Client: The target is [ribosomal protein bS18]-alanine N-acetyltransferase from Eubacteriales.

Target sequence: MEIKKLSDEYIKDVAQIEKACFSKPWNELAIAAELKNEFSYFYVAVEDGKAVGFVGLYVLTGEADIVRVGVLPQYRNRGIARAVLKRSLEDTDGDVFLDVRESNAAAIALYRSLGFYDTGVRKNYYSEPEENAVLMKRDALKGGDAVADTRN

Starting minibinder: MRRRERREAVLAEADAFAKQFARLKSFISEFFSDPGDEELREVEEEKMRILERIERRRRERFRELLRQ

Backbone model:
């Protein structure tokens, strides 16, 4: 398995992951748009020449938001989501934020294992079905000093 | 002097954010402005909700930092 930045080669594969993972999937055109978006950073997990998982981030002034994460069902529970997320976070310098369905216990546990913590709830943020979002944050990595923030 | 330098840094960050956010919002609005694809319109709506959250979080932080 290799983690790569999204390119034209993987757009169709990512669209397939979207259809498998989301009730309102992004189509190929919507995914291709991210290659033209100067603030967008998408990464793919590649197995046997095929993208089987991905993550997308928006980065503004050094702070990132994870906007999309998906793994083909037959490739789940193999550490793929964790690997592609970890790779994407290595390219970030600042705080990272996300929203996740309140019912998605597996994703929440995964994000916590990567250093994310809960910061709030957005009521009725998701639709079909209507559901709250849990808001999560990962603090920026500290250069050589373990704790030099407001907790000290 | 340090307080002045910190305030200037916060204002510079706020300005940089506003410029980048405007470009991102404009890109999404322009790219998805053609209403020929219902799935594409739904993607635009989802992206606009994400942008609203980002803007609100950043504006609240900038206001808090500038009160000091």
């Amino acid at each position: 398995m290799e983690i790569k930045k999204l390119s034209d080669e993987y757009i169709k594969d990512v669209a397939q992951i979207e259809k498998a993972c989301f009730s309102k999937p992004w189509n190929e055109l919507a995914i291709a748009a991210e290659l033209k978006n100067e603030f967008s950073y998408f990464y793919v997990a590649v197995e046997d020449g095929k993208a089987v998982g991905f993550v997308g981030l928006y980065v503004l002034t050094g702070e990132a938001d994870i906007v999309r994460v998906g793994v083909l069902p037959q490739y789940r529970n193999r550490g793929i989501a964790r690997a592609v997320l970890k790779r994407s976070l290595e390219d970030t310098d600042g705080d990272v934020f996300l929203d996740v369905r309140e019912s998605n216990a597996a994703a929440i546990a995964l994000y916590r294992s990567l250093g994310f913590y809960d910061t709030g709830v957005r009521k009725n943020y998701y639709s079909e079905p209507e559901e709250n979002a849990v808001l999560m944050k990962r603090d920026a990595l500290k250069g050589g000093d373990a704790v030099a923030d407001t907790r000290n | 002097m340090r307080r002045r330098e910190r305030r200037e840094a916060v204002l510079a960050e706020a300005d940089a954010f506003a410029k980048q956010f405007a470009r991102l919002k404009s890109f999404i609005s322009e790219f998805f402005s053609d209403p020929g694809d219902e799935e594409l319109r739904e993607v635009e709506e989802e992206k606009m909700r994400i942008l609203e959250r980002i803007e609100r979080r950043r504006r609240e932080r900038f206001r808090e930092l500038l009160r000091q």

Consultant: Every structure and binding outcome here comes from computation rather than experiment.

Client: Does Lys47 to Leu make a stronger binder or a weaker one?

Consultant: A far weaker one, by prediction. Lys47, in the binder's second helix, rests against the target's Trp26 and forms a salt bridge with Glu34. With leucine, no reliable pose emerges, which suggests the charge pairing matters. The starting design remains the reference.

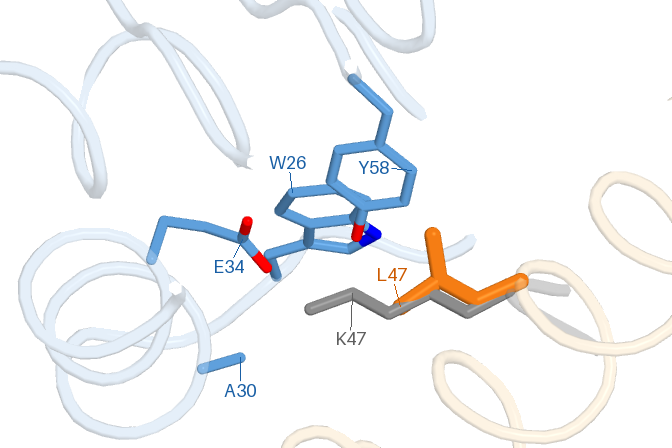
Lys47 to Leu is overlaid on the reference pose, old side chain gray and new orange, with target Trp26, Ala30, Glu34 and Tyr58 in blue. Only one of the repeated predictions is pictured each time, with dashes for its possible hydrogen bonds; the text follows the consensus of the predictions, so the two can differ.

Client: Say what Lys25 to Arg, Ser29 to Glu, Asp37 to Glu and Lys47 to Leu do together.

Consultant: They greatly loosen the predicted interaction, leaving the pose uncertain. The first three positions have no steady target contact to begin with, and changing them does not rescue Leu47.

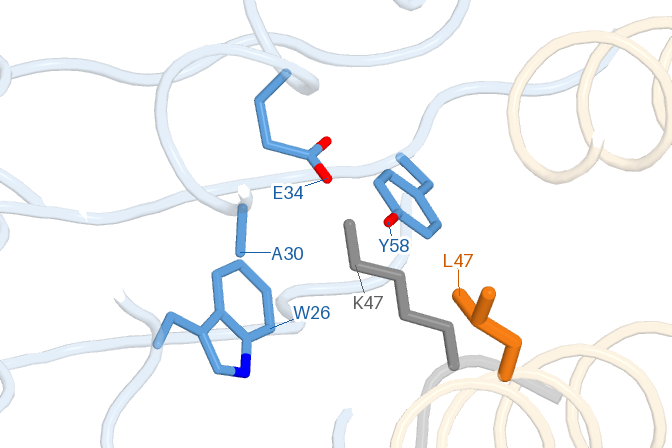
Lys47 to Leu is overlaid on the reference pose beside target Trp26, Ala30, Glu34 and Tyr58.

Client: Would Phe32 to Val, Asp37 to Asn, Glu42 to Trp and Arg57 to Met hurt the grip?

Consultant: No, predicted binding holds steady, and the reference stays. Val32 loses phenylalanine's packing on the target's Ala30 and Ala33, while Met57 keeps Phe97 but gives up a salt bridge to Asp65. Trp42 settles against the target's Lys24, perhaps compensating. Asn37 makes no lasting contact.

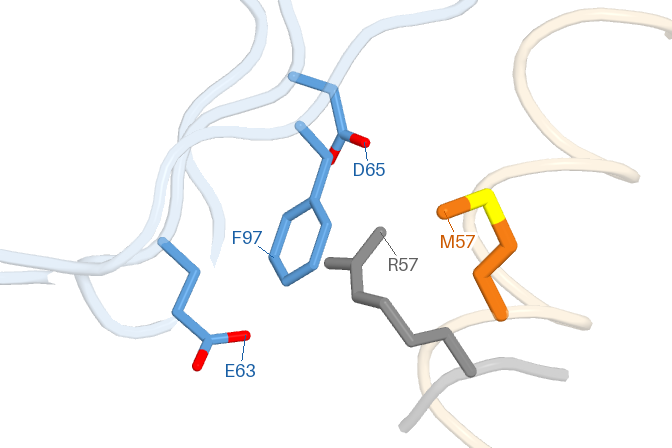
Arg57 to Met is shown with target Glu63, Asp65 and Phe97.

Client: How would the binder fare with Glu39 to Ser, Glu42 to Ala, Ile50 to Phe and Arg57 to Lys?

Consultant: Likely worse than the reference. Ile50 sits on the target's Val67, whereas Phe50 lies against Phe39, Tyr58 and their neighbors in a shifted pose. Lys57 pairs with Glu63 instead of Asp65, Ser39 hydrogen-bonds to Asn27's backbone, and Ala42 loses a faint contact. The binder's Phe17 also leaves target Leu60. The bulky ring may force the shift, but nothing isolates it.

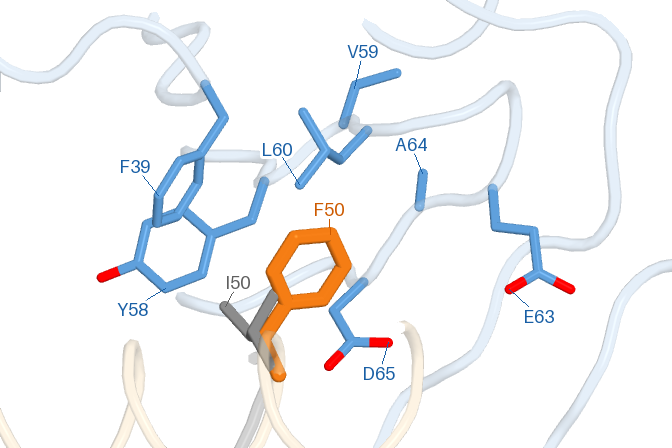
Ile50 to Phe is shown with the old binder overlaid on the new pose, near target Phe39, Tyr58, Leu60 and Asp65.

Client: Is a design with Phe27 to Ser, Val43 to Leu, Arg53 to Ile and Arg57 to Phe stronger or weaker?

Consultant: Much weaker in prediction, with no dependable pose. In the reference, Phe27 covers the target's Ala33, Lys36 and Asn37, Val43 meets Trp26 and Ala30, and the arginines pair with Asp99 and Asp65. Removing a ring and both charges may be too much at once.

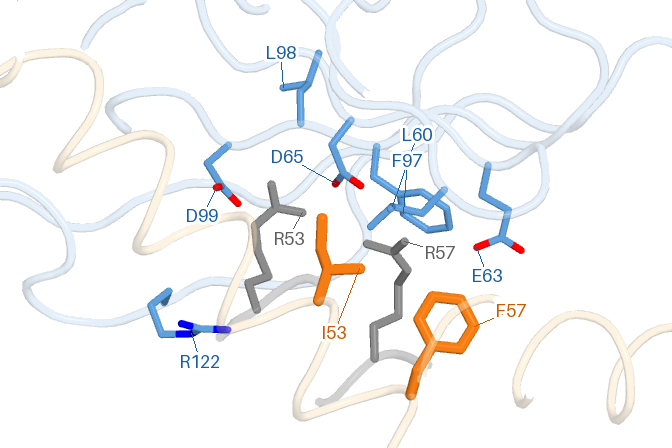
Arg53 to Ile and Arg57 to Phe are overlaid on the reference pose near target Asp65, Phe97 and Asp99.

Client: What do Phe17 to Leu, Ile28 to Phe, Lys47 to Trp and Arg53 to Tyr do to the interaction?

Consultant: They are predicted to loosen it severely, and no convincing pose appears. Phe17 normally rests on target Leu60, and Ile28 grazes Tyr58. Trp47 and Tyr53 cannot form the salt bridges to Glu34 and Asp99. Losing Lys47 is a plausible cause, though the others may contribute.

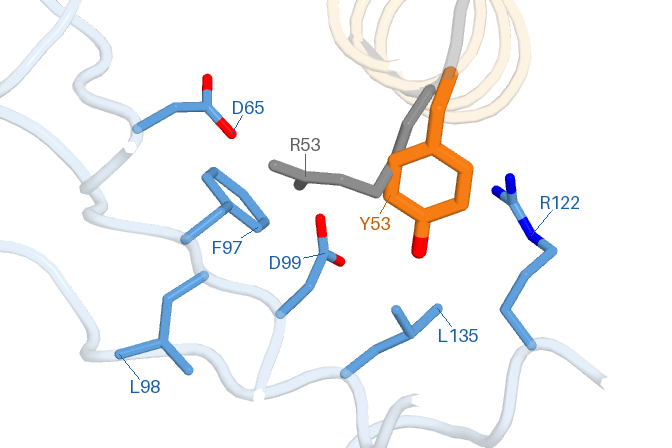
Arg53 to Tyr is overlaid on the reference pose near target Phe97, Asp99 and Arg122.

Client: Would Asp37 to Asn alone hurt binding?

Consultant: No, it is expected to hold steady. Neither residue engages the target from this binder loop, so the charge seems unimportant. The reference is unchanged.

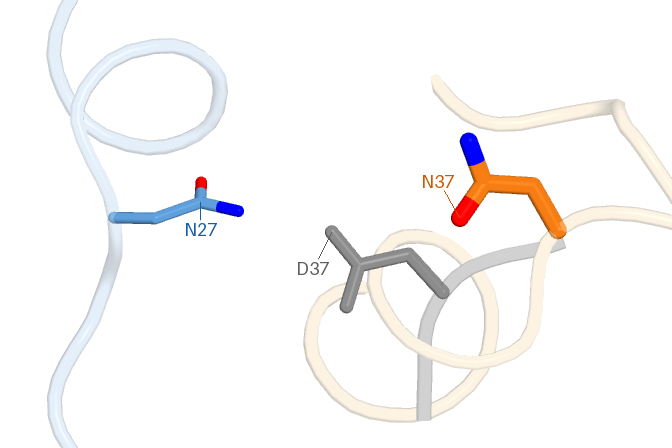
Asp37 to Asn is shown with target Asn27.

Client: Were the binder to carry Phe27 to Leu, how would it fare?

Consultant: Likely on par with the reference, which stays. Leucine, in the first helix, lets go of the target's Ala33 and Lys36, keeps Asn37 and reaches Phe39. A smaller hydrophobic side chain apparently suffices.

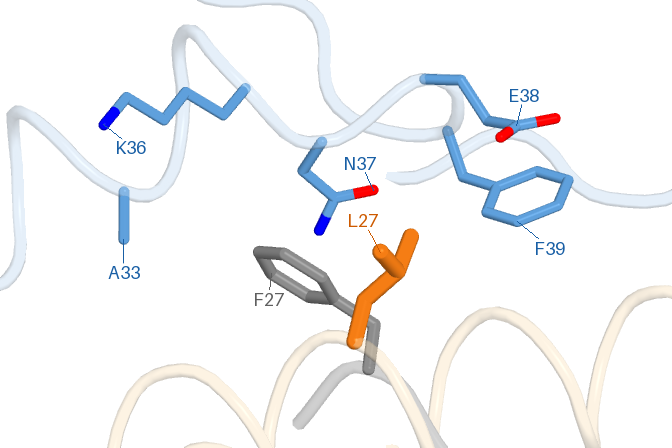
Phe27 to Leu is shown with target Ala33, Lys36, Asn37 and Phe39.

Client: Which describes Phe21 to Leu, stronger or weaker?

Consultant: Stronger, as modelled. Both side chains only brush the target's Leu60 from the first helix, so the contacts do not explain the gain. The Leu21 design becomes the reference.

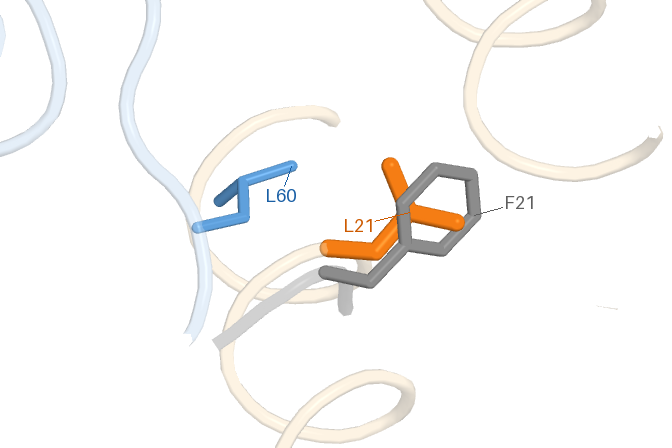
Phe21 to Leu is shown with target Leu60.

Client: Say what Val43 to Ile does.

Consultant: Nothing notable; the predicted interaction holds. Both branched hydrophobic residues nestle against the target's Trp26 and Ala30, and the extra carbon finds no new partner. The reference keeps valine.

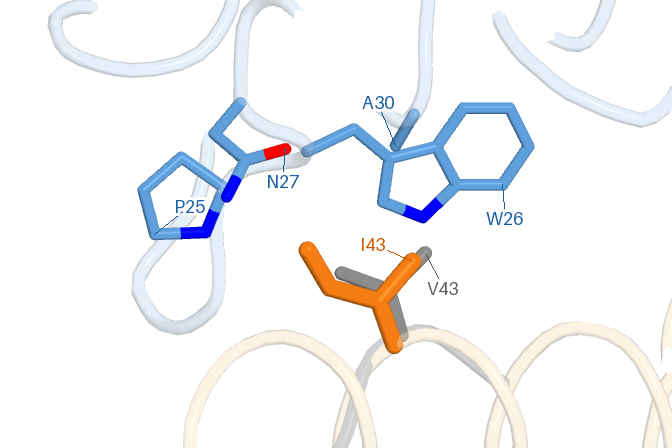
Val43 to Ile is shown with target Pro25, Trp26, Asn27 and Ala30.

Client: Would Leu24 to His, Lys47 to Leu, Arg53 to Gln and Arg63 to Ala hurt the grip?

Consultant: Yes, predicted binding weakens drastically and the pose becomes unreliable. In the reference, Leu24 lies on the target's Phe39 and Leu60, Arg53 engages Asp99 and Tyr125, and Arg63 has no steady partner. Leu47 does comparable damage alone, so this says little about the others.

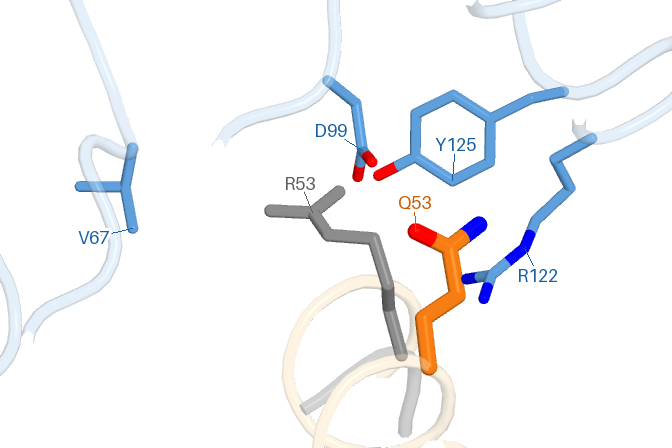
Arg53 to Gln is overlaid on the reference pose near target Asp99, Arg122 and Tyr125.

Client: How would it fare with Leu24 to His, Val43 to Ile, Glu44 to Lys and Arg53 to Asn?

Consultant: Likely better than the reference. His24 leaves the target's Leu60, keeps Phe39, meets Tyr58 and hydrogen-bonds to Asn37. A polar ring plausibly suits that mixed aromatic and polar patch. Asn53 gives up the Asp99 salt bridge but retains the hydrogen bond to Tyr125. Ile43 packs as valine does, and Lys44 has no steady contact.

Elsewhere, the binder's Leu21 settles onto Leu60, and Lys47 adds a hydrogen bond to Ala30's backbone. No single substitution can claim the gain, and all four join Leu21 in the new reference.

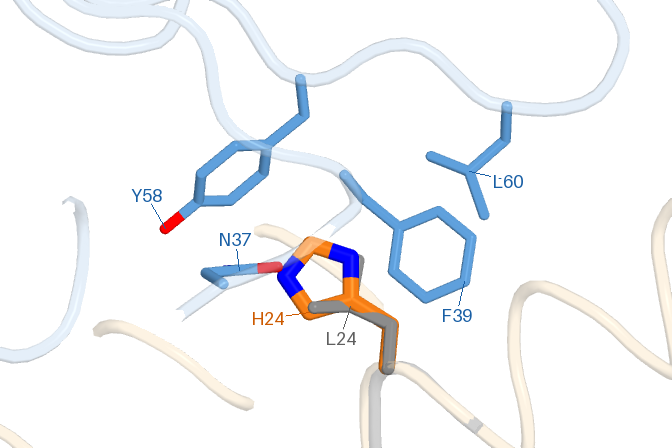
Leu24 to His is shown with target Asn37, Phe39, Tyr58 and Leu60.

Client: Do Phe17 to Gln, Gln20 to Trp, Phe31 to Leu and Arg56 to Tyr make it stronger or weaker?

Consultant: Far weaker, by prediction. Gln17 trades packing on target Leu60 for hydrogen bonds to Thr61 and Glu63. Trp20 reaches Leu60 but loses glutamine's bond to the Thr61 backbone, and Leu31 keeps Ala33 but loses Leu29. Tyr56 removes a positive charge near the target's Arg122, while the binder's Asn53 swaps its Tyr125 bond for Asp99 and Arg122. The new polar contacts apparently cannot make up for the losses.

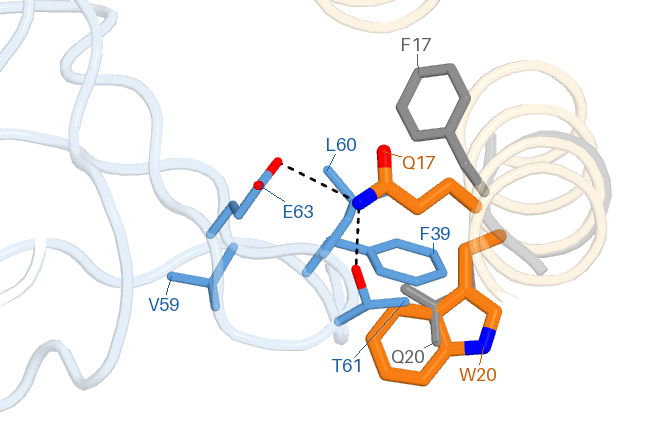
Gln20 to Trp and Phe17 to Gln are shown with target Phe39, Leu60, Thr61 and Glu63.

Client: What does Arg49 to Gln do to the interaction?

Consultant: Nothing notable is predicted. Neither side chain holds on to the target from this second-helix position, and the reference stands.

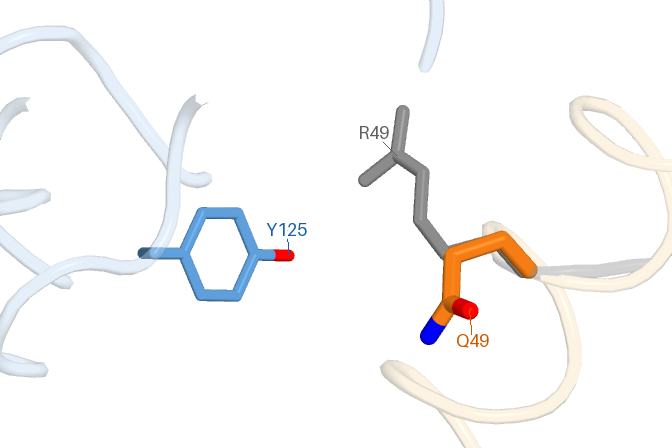
Arg49 to Gln is shown with target Tyr125.

Client: Would Ala16 to Ser, Gln20 to Val, Leu21 to Val and Phe27 to Glu hurt binding?

Consultant: Yes, they are expected to weaken it greatly. Ser16, like alanine, skims the target's Thr61. Val20 packs there but loses the backbone hydrogen bond, and the shorter Val21 scarcely reaches Leu60. Glu27 abandons Ala33 and Lys36 and only grazes Asn37. The first helix seems to lose its snug fit, though the blame cannot be divided.

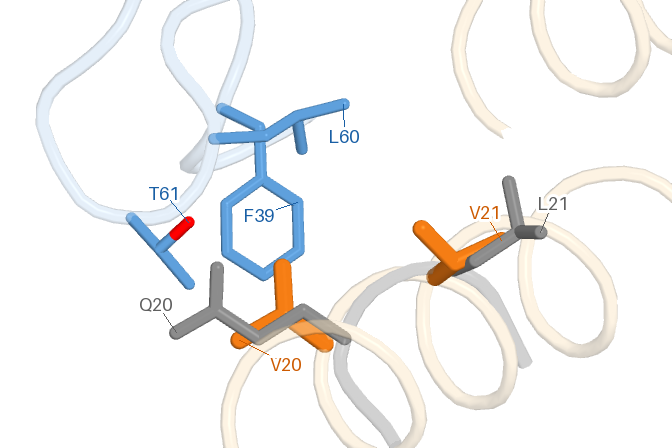
Gln20 to Val and Leu21 to Val are shown with target Phe39, Leu60 and Thr61.

Client: Were it to carry Ala16 to Leu, how would it fare?

Consultant: Likely on par with the reference, so alanine stays. Leucine turns a glancing touch on target Thr61 into real packing, perhaps too peripheral to matter.

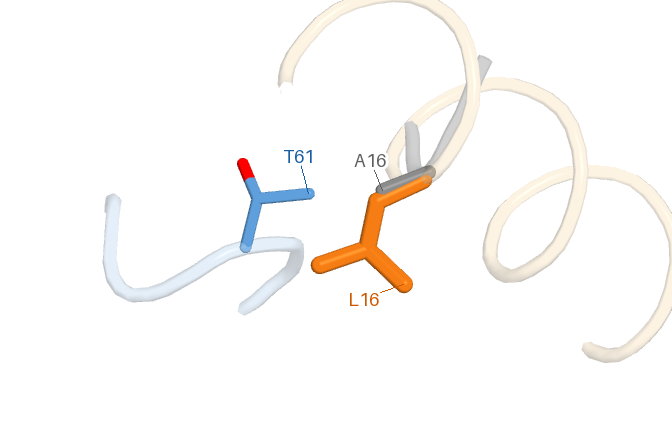
Ala16 to Leu is shown with target Thr61.

Client: Is Met48 to Phe stronger or weaker?

Consultant: Neither; its predicted binding is equivalent. Both residues stay clear of the target. The binder's Arg57 gains a salt bridge to target Glu63 without evident benefit, and the reference remains.

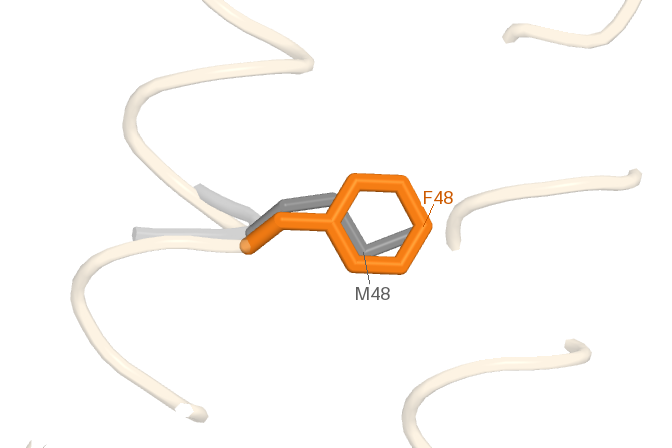
Met48 to Phe is shown with no target residue close enough to draw.

Client: Say what Ala16 to Leu, Phe31 to Thr, Lys47 to Leu and Arg58 to Met do.

Consultant: They sharply loosen the modelled interaction, with no trustworthy pose. Leu16 is tolerated alone, but Leu47 again removes the partner of target Glu34. Thr31 shrinks the side chain covering Leu29 and Ala33, and Met58 cannot reproduce arginine's bonds to Glu63, Thr61 and the Leu60 backbone.

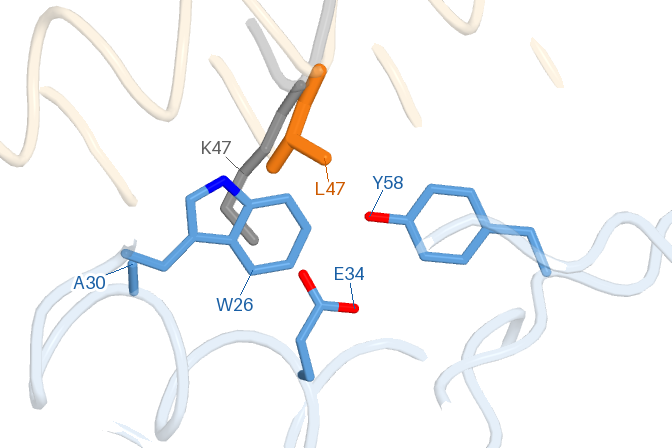
Lys47 to Leu is overlaid on the reference pose near target Trp26, Ala30, Glu34 and Tyr58.

Client: Which design comes out best?

Consultant: The one with Phe21 to Leu, Leu24 to His, Val43 to Ile, Glu44 to Lys and Arg53 to Asn. It is predicted to bind better than the start, with a confidently modelled interface.

Final sequence: MRRRERREAVLAEADAFAKQLARHKSFISEFFSDPGDEELREIKEEKMRILENIERRRRERFRELLRQ

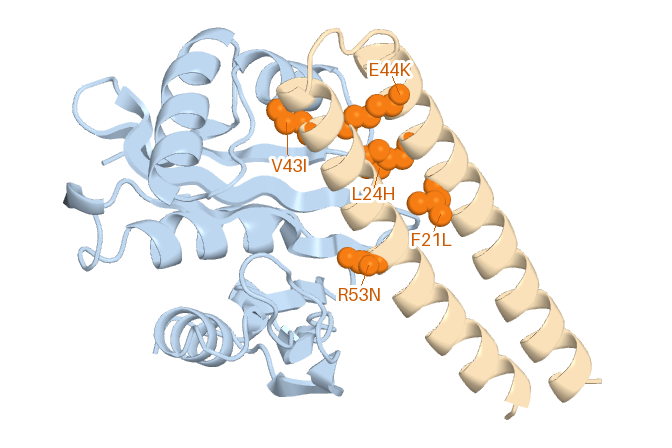
The final complex shows the target in pale blue and the binder in pale orange, with substituted side chains as orange spheres.

Client: What does this target want from a binder?

Consultant: The predictions most clearly favor Lys47, whose long chain lies on the target's Trp26 while its charge meets Glu34. Every design replacing it fares far worse.

They also favor hydrophobic binder residues: leucine at 21 beside Leu60, phenylalanine or leucine at 27 by Asn37, and valine or isoleucine at 43 on Trp26 and Ala30. Support for Phe17, Phe31 and Ile50 comes only from combined substitutions. The same caution applies to the polar contacts: Gln20 to Thr61's backbone, His24 to Asn37, Asn53 to Tyr125 and Arg58 to Glu63.

Binder positions 16, 37, 48 and 49 tolerate the substitutions tried. The predictions argue against a hydrophobic residue at 47 and, more tentatively, against a bulky ring at 50, a small polar or acidic residue at 27, or losing the backbone hydrogen bond from position 20.